Scientist: This site on a DUF504 domain-containing protein from Methanothrix mixes greasy side chains with acidic ones, across helices, loops and a strand. How can a nanobody cover the first kind without stranding the charges of the second?

The target sequence is MRTSHTLLLRLIHDPGYDLSKARIEYLDRGAPGDISVVKGDEIISLESGIMEIRSDLLTKSIPIHRIRRISY

The starting nanobody is QVQLQESGGGLVQAGGSLRLSCAASGSTSNINDMGWYRQAPGKEREFVAGIARRGTTKYADSVKGRFTISRDNAKNTVYLQMNSLKPEDTAVYYCAVNPVYSESFFRGNARYIKYWGQGTQVTVSS

Modelled complex:
Amino acid sequence: MRTSHTLLLRLIHDPGYDLSKARIEYLDRGAPGDISVVKGDEIISLESGIMEIRSDLLTKSIPIHRIRRISY
Amino acid sequence: QVQLQESGGGLVQAGGSLRLSCAASGSTSNINDMGWYRQAPGKEREFVAGIARRGTTKYADSVKGRFTISRDNAKNTVYLQMNSLKPEDTAVYYCAVNPVYSESFFRGNARYIKYWGQGTQVTVSS
């Protein structure tokens, strides 16, 4: 059924949505409150349930099941 | 949003060449996979060639060795150099763009394409 994965795929593929307006919160141990935020335009790839994101000068791989909230 | 504008189509004799261009404008941070699909009369839209932001390319078997895809990331423009054209290449050619790298773009699944151009006609006469 509908999950963070389904919503993310819609944001990526549906021309009615602007991915750059999306805000994705994911579980990130060590961050304040164990939550980090990535903007939709910082997503590099989405393959096999793994979201690759750009973070400063580094790249991070985030399993989709760690997404806690998507805001649009 | 991303807007796509194709150019370079036309009528050419078999064995000739054409170069297609597609310029993307708008929210350019939403551009990763770029490429070309085509649709001949009575057929489904099919993958021709694609290029990822990092330069990885893929071609349909029917065009390998004859067509070359390239891109200018500074201009958000993708090009398709079509050499040794055949009547079978006659089709409307569509620019296709996705904002995130994915295998679906390169496997030719048109339903997973986010942005399409208006199409440009390529006609190859015998």
């Amino acid at each position: 059924m509908r999950t963070s994965h389904t919503l993310l795929l819609r944001l990526i593929h549906d021309p009615g949505y602007d991915l750059s307006k999306a805000r994705i919160e994911y579980l990130d141990r060590g961050a304040p409150g164990d939550i980090s935020v990535v903007k939709g335009d910082e997503i590099i790839s989405l393959e096999s349930g793994i979201m690759e994101i750009r973070s400063d000068l580094l790249t991070k791989s985030i399993p989709i099941h760690r997404i806690r909230r998507i805001s649009y | 949003q991303v807007q796509l504008q194709e150019s370079g189509g036309g009528l050419v004799q078999a064995g000739g060449s054409l170069r297609l261009s597609c310029a993307a404008s708008g929210s350019t941070s939403n551009i990763n996979d770029m490429g070309w699909y085509r649709q001949a009369p009575g057929k489904e839209r099919e993958f021709v060639a694609g290029i990822a932001r990092r330069g990885t390319t893929k071609y349909a078997d029917s065009v390998k060795g004859r067509f070359t895809i390239s891109r200018d990331n500074a201009k958000n423009t993708v090009y398709l150099q079509m050499n040794s054209l055949k009547p079978e290449d006659t089709a409307v050619y569509y620019c296709a763009v996705n904002p995130v790298y994915s295998e679906s773009f390169f496997r030719g699944n048109a339903r997973y394409i986010k942005y399409w151009g208006q199409g440009t006609q390529v006609t190859v006469s015998s």

Colleague: The starting design has no reliable placement on the target. All structures and binding effects here are computed, and none has been tested experimentally. Numbering runs sequentially along each chain, without an antibody scheme.

Scientist: What does F105L do in the binder's CDR3 loop?

Colleague: Phe105 has no known partner. With leucine, predicted affinity falls. The variant also lacks a dependable pose, so the cause is unclear.

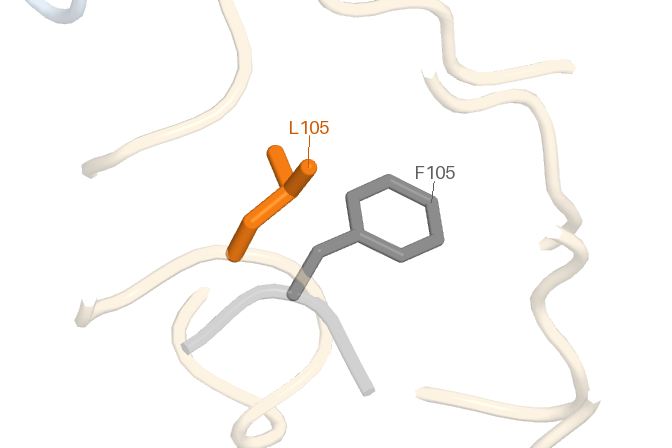
F105L, with the old side chain gray, the new one orange, and no target residue (blue in these close-ups) near enough to draw. Here and below, any dashes link polar atoms that lie close in one sampled model; only those that persist from model to model count as bonds in the text.

Scientist: And K114Q, which removes a CDR3 charge?

Colleague: Lys114 has no assignable contacts in the starting design. The mutation is expected to reduce affinity. Losing a positive charge could matter near an acidic surface, but the placement remains uncertain.

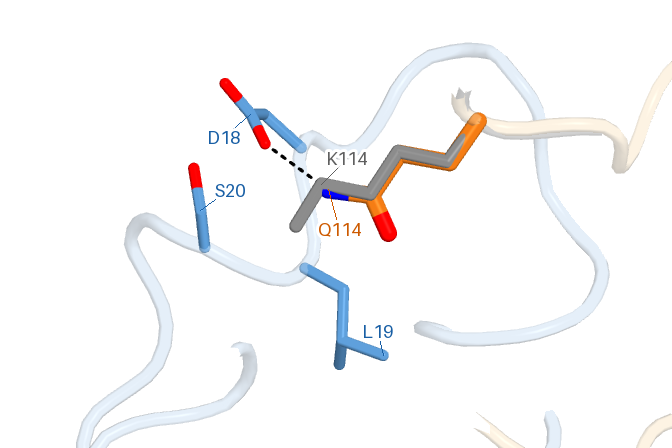
K114Q overlaid near target Asp18, Leu19 and Ser20.

Scientist: Y101D puts an acid in CDR3 instead.

Colleague: What Tyr101 touches is unresolved. Predicted affinity falls with aspartate, and no trustworthy pose emerges to explain why.

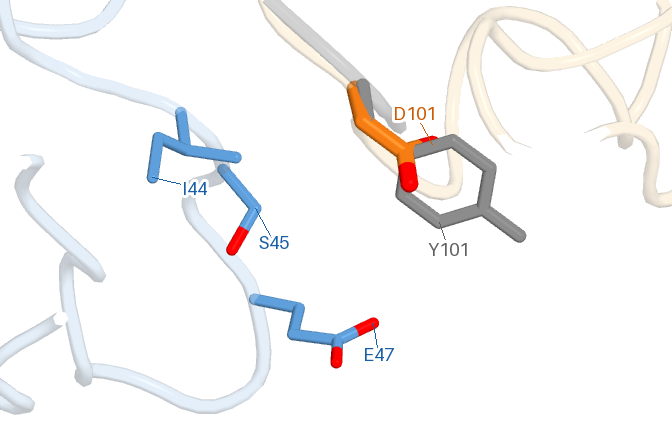
Y101D beside target Ile44, Ser45 and Glu47.

Scientist: What about S102G next door?

Colleague: Ser102 likewise has no established contact, and glycine is expected to reduce affinity. It may loosen the loop, though the binder still has no settled position.

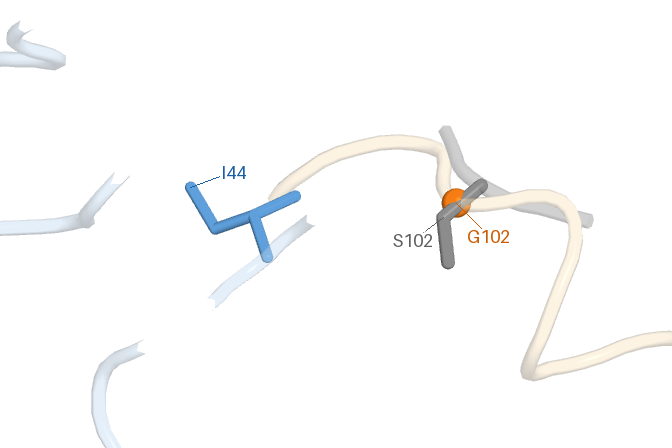
S102G overlaid near target Ile44.

Scientist: I113D trades a hydrophobic CDR3 residue for a charged one.

Colleague: Ile113's partners are unknown. Predicted affinity falls, and with docking still ambiguous, no particular interaction can be blamed.

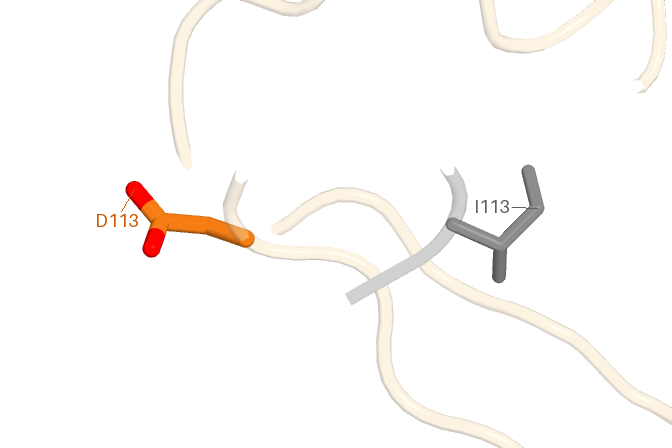
I113D, with no target residue in drawing range.

Scientist: In CDR1, how does N32I fare?

Colleague: Asn32 cannot be paired with any target residue in the starting model. The mutation is expected to reduce affinity. Isoleucine lacks the amide's hydrogen-bonding ability, but no firm pose ties that to the result.

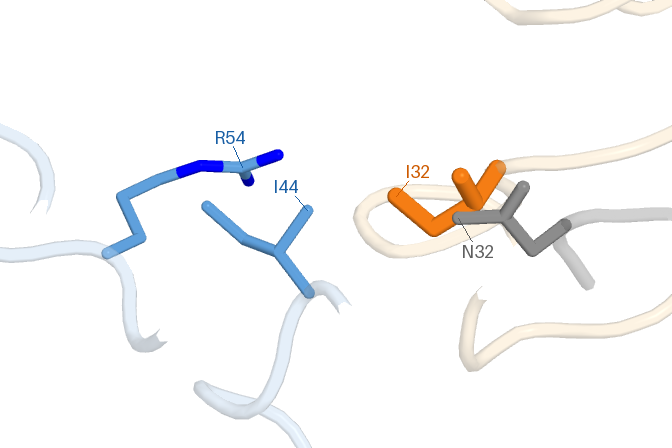
N32I near target Ile44 and Arg54.

Scientist: Y112F removes just a hydroxyl from CDR3.

Colleague: Tyr112's contacts are undetermined too. Without the hydroxyl, predicted affinity falls, and the complex stays too uncertain to offer a reason.

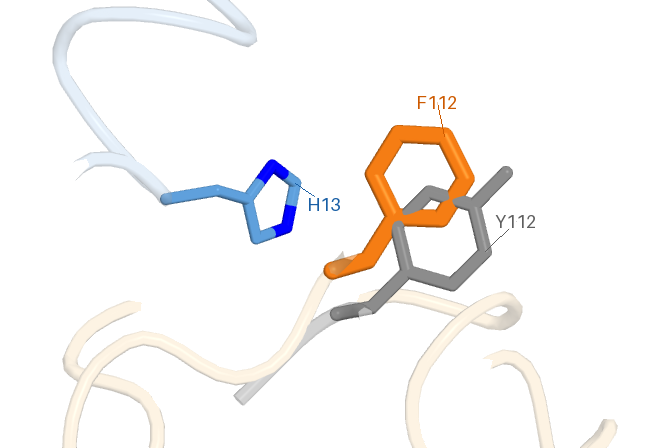
Y112F near target His13.

Scientist: What happens with S27G in CDR1?

Colleague: Ser27 has no identifiable partner. Glycine is expected to reduce affinity, again without a convincing pose, so the starting design remains the running best.

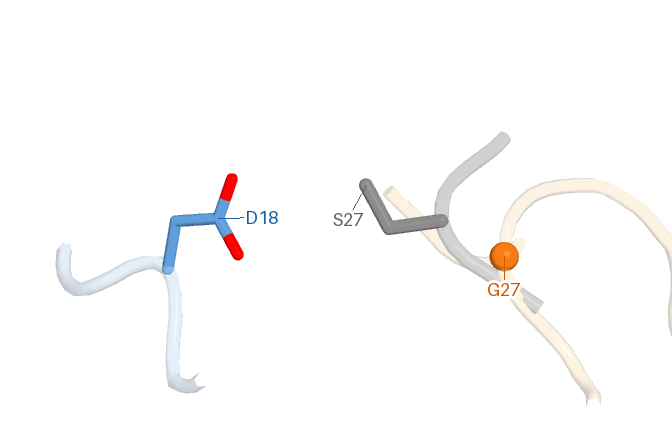
S27G near target Asp18.

Scientist: And S27R at the same position?

Colleague: From that same unplaced serine, predicted affinity rises, and this variant becomes the running best. A pose now takes shape: Arg27 forms a salt bridge with target Asp18, and both hydrogen-bonds to and rests against target Ser20. Its long, positive side chain probably supplies an anchor that neither serine nor glycine can.

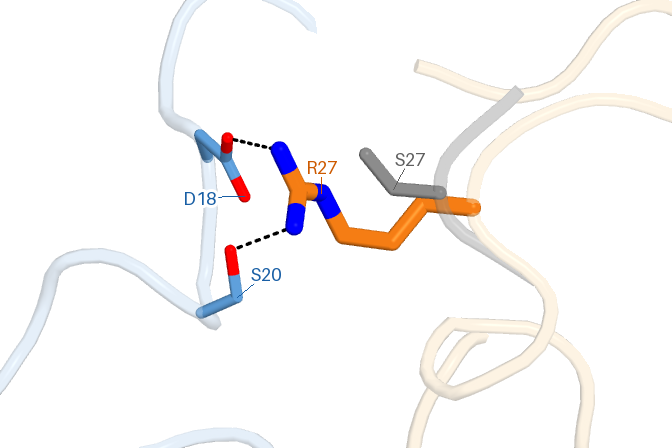
S27R with target Asp18 and Ser20.

Scientist: Keeping Arg27, what does the neighboring T28I do?

Colleague: Thr28 makes no lasting contact with the target, yet predicted affinity falls with isoleucine. The pose becomes unreliable. The contacts don't explain this, though an effect on CDR1's shape is possible.

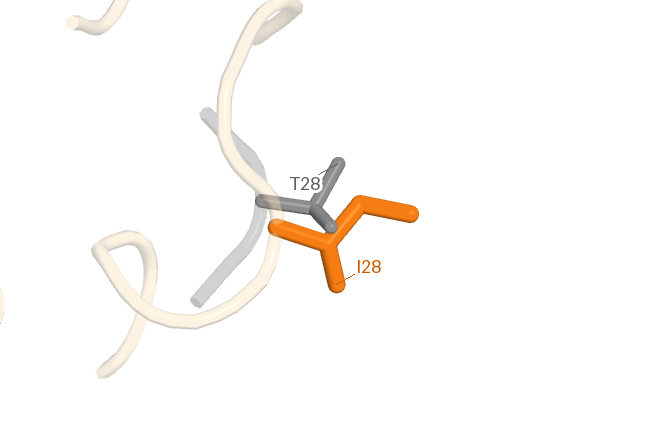
T28I, with no target residue close enough to show.

Scientist: Back in CDR3, what about K114Y?

Colleague: In the running best, Lys114 hydrogen-bonds to the backbone of target Leu11 and Tyr17 and lies against Ile12, His13, Asp14 and Pro15. Tyrosine is expected to reduce affinity sharply, and the defined pose is lost. Lysine's slender chain and charged tip seem suited to reaching backbone oxygens where a helix ends. Tyrosine would do this poorly, as might the earlier, shorter glutamine.

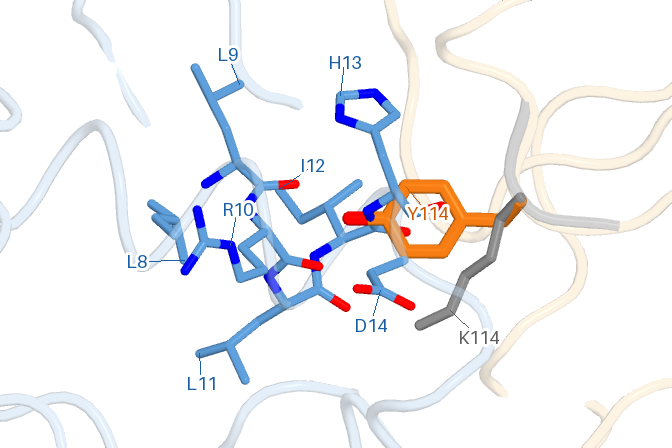
K114Y overlaid on the earlier pose, with target residues Leu8 through Asp14.

Scientist: Y101H swaps one ring for another.

Colleague: Tyr101 pairs its backbone with that of target Ile44 and Leu46 and packs against Ser45. With histidine, predicted affinity rises substantially, making this the running best. His101 keeps those same contacts, while binder Val100 gains packing against target Leu46. Perhaps the smaller ring lets the loop sit closer to the strand. Small size alone seems insufficient, given the earlier aspartate, whose charge might be unwelcome near target Glu47.

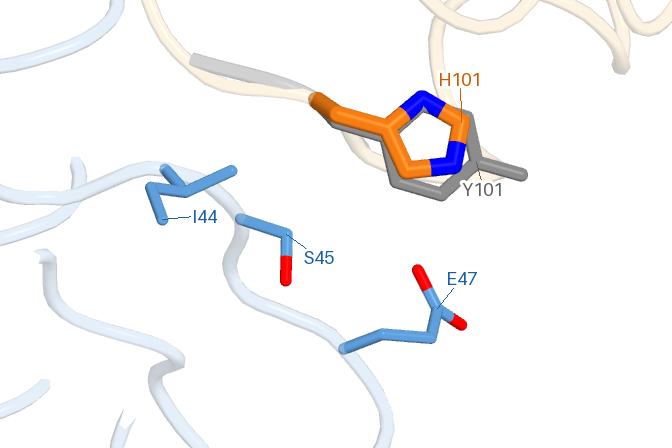
Y101H beside target Ile44, Ser45 and Glu47.

Scientist: With Arg27 and His101 in place, how does V100P do?

Colleague: Val100 nestles among target Ile12, Ile43, Ser45 and Leu46. Predicted affinity falls steeply with proline, and no credible pose remains. Proline probably fills this largely greasy patch less well, and its ring may distort the backbone next to His101's strand pairing.

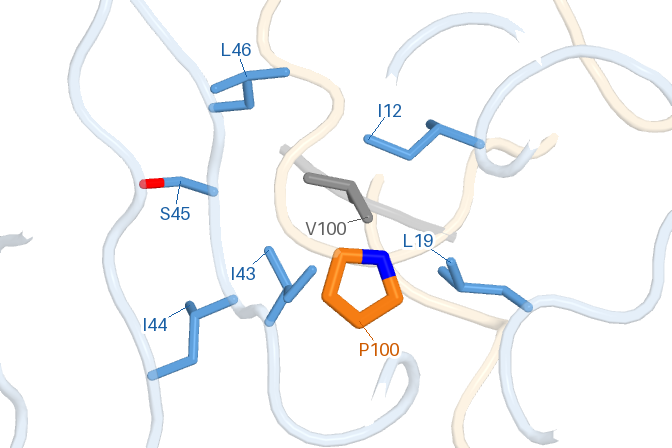
V100P overlaid on the earlier pose, with target Ile12, Leu19 and Ile43 through Leu46.

Scientist: S102K brings another positive charge into CDR3.

Colleague: Ser102 only grazes target Leu46 and Glu47. The mutation is expected to reduce affinity greatly, and the binder loses its clear placement. Lysine may be too long for this spot despite the nearby acid. Since glycine also fared worse in the starting design, smallness is probably not all that serine offers.

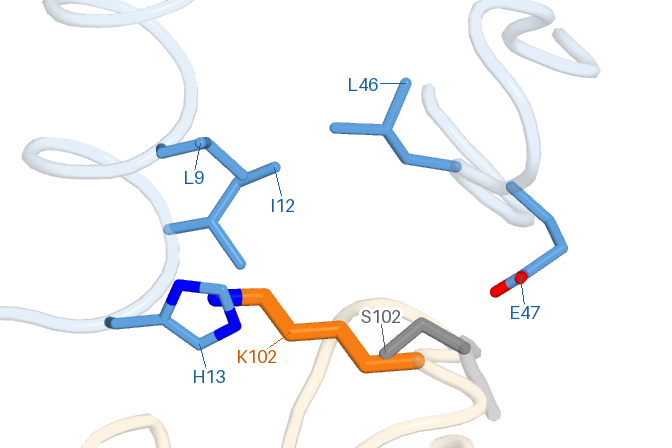
S102K overlaid on the earlier pose, with target Leu9, Ile12, His13, Leu46 and Glu47.

Scientist: What does an aromatic ring do in CDR1, with S29F?

Colleague: Ser29 just brushes target Asp41. Here predicted affinity falls. Phe29 packs against Asp41, and binder Lys114 gains a hydrogen bond to the backbone of target Asp14. However, binder Arg27, Pro99 and Val100 lose their packing on target Ser20, Ile12 and Leu46, respectively. The ring appears to shift the binder, trading good packing for a poor match with a carboxylate.

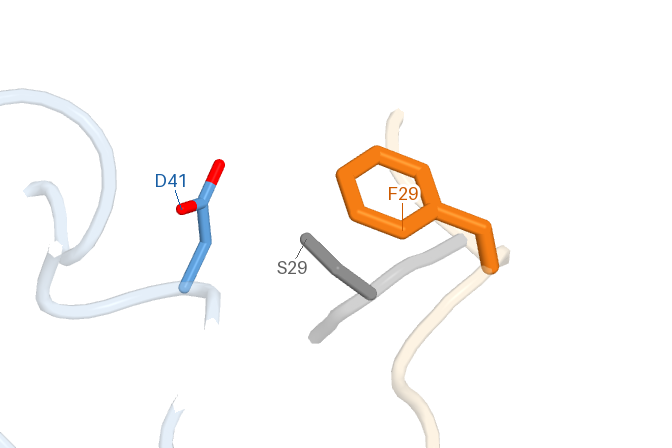
S29F beside target Asp41.

Scientist: And the same ring in CDR3, with P99F?

Colleague: Pro99 sits against target Ile12 and Leu19. Phenylalanine is expected to reduce affinity by a wide margin. Phe99 makes only glancing contact with target Ile44. Binder Gln1 loses its hydrogen bond to the target's Tyr17 backbone and its packing on Asp18, and Arg27 no longer packs on Ser20. Proline's compact shape and backbone restraint likely matter more than extra hydrophobic surface.

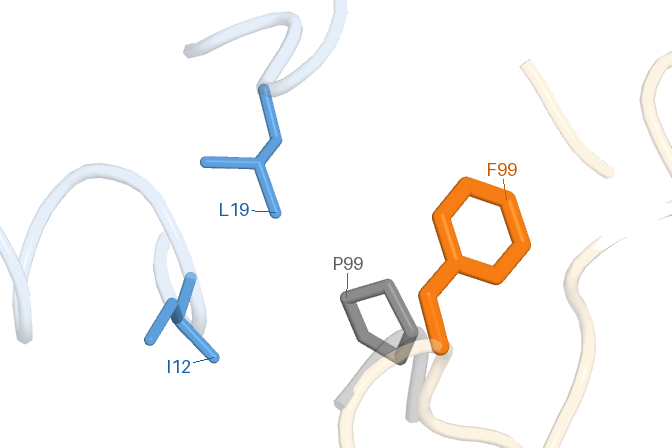
P99F with target Ile12 and Leu19.

Scientist: Which design comes out best overall?

Colleague: The S27R/Y101H variant, whose predicted affinity is far above the starting design's, though its modeled interface carries only moderate confidence.

Its sequence is QVQLQESGGGLVQAGGSLRLSCAASGRTSNINDMGWYRQAPGKEREFVAGIARRGTTKYADSVKGRFTISRDNAKNTVYLQMNSLKPEDTAVYYCAVNPVHSESFFRGNARYIKYWGQGTQVTVSS

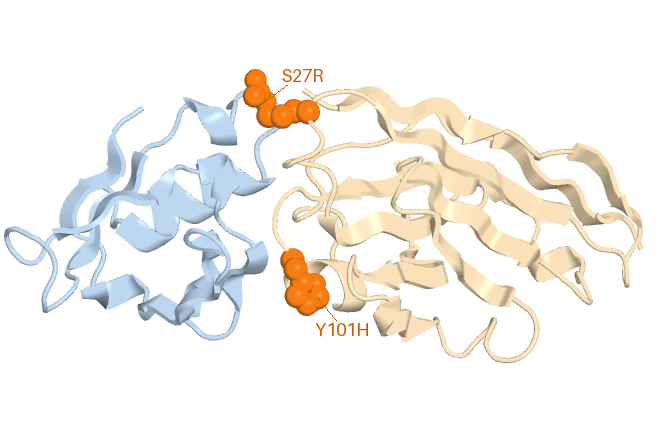
The final complex, with the target pale blue, the binder pale orange, and the mutated Arg27 and His101 side chains as orange spheres.

Scientist: So what does this target want from a binder?

Colleague: The predictions favor compact hydrophobic residues at the center: binder Pro99 against target Ile12 and Leu19, and Val100 against Ile12, Ile43 and Leu46. Beside them, binder position 101 pairs with the target strand through its backbone, with histidine preferred to tyrosine. Two long, positive side chains serve as anchors, Arg27 for target Asp18 and Ser20, and Lys114 for the backbone of target Leu11, Ile12 and Tyr17.

Around these, the model has binder Gln1 and Asn32 hydrogen-bonding to the backbone of target Tyr17 and Ile44, respectively. Binder Glu103 meets target Glu47 through a backbone hydrogen bond and packing, and binder Tyr112 rests on target His13.

The predictions argue against bulky aromatics at binder positions 29, 99 and 114, proline at 100, aspartate at 101, and replacing Thr28 or Ser102 with larger residues just because they touch so little. Added charge looks useful where it can reach a partner without disturbing the central fit.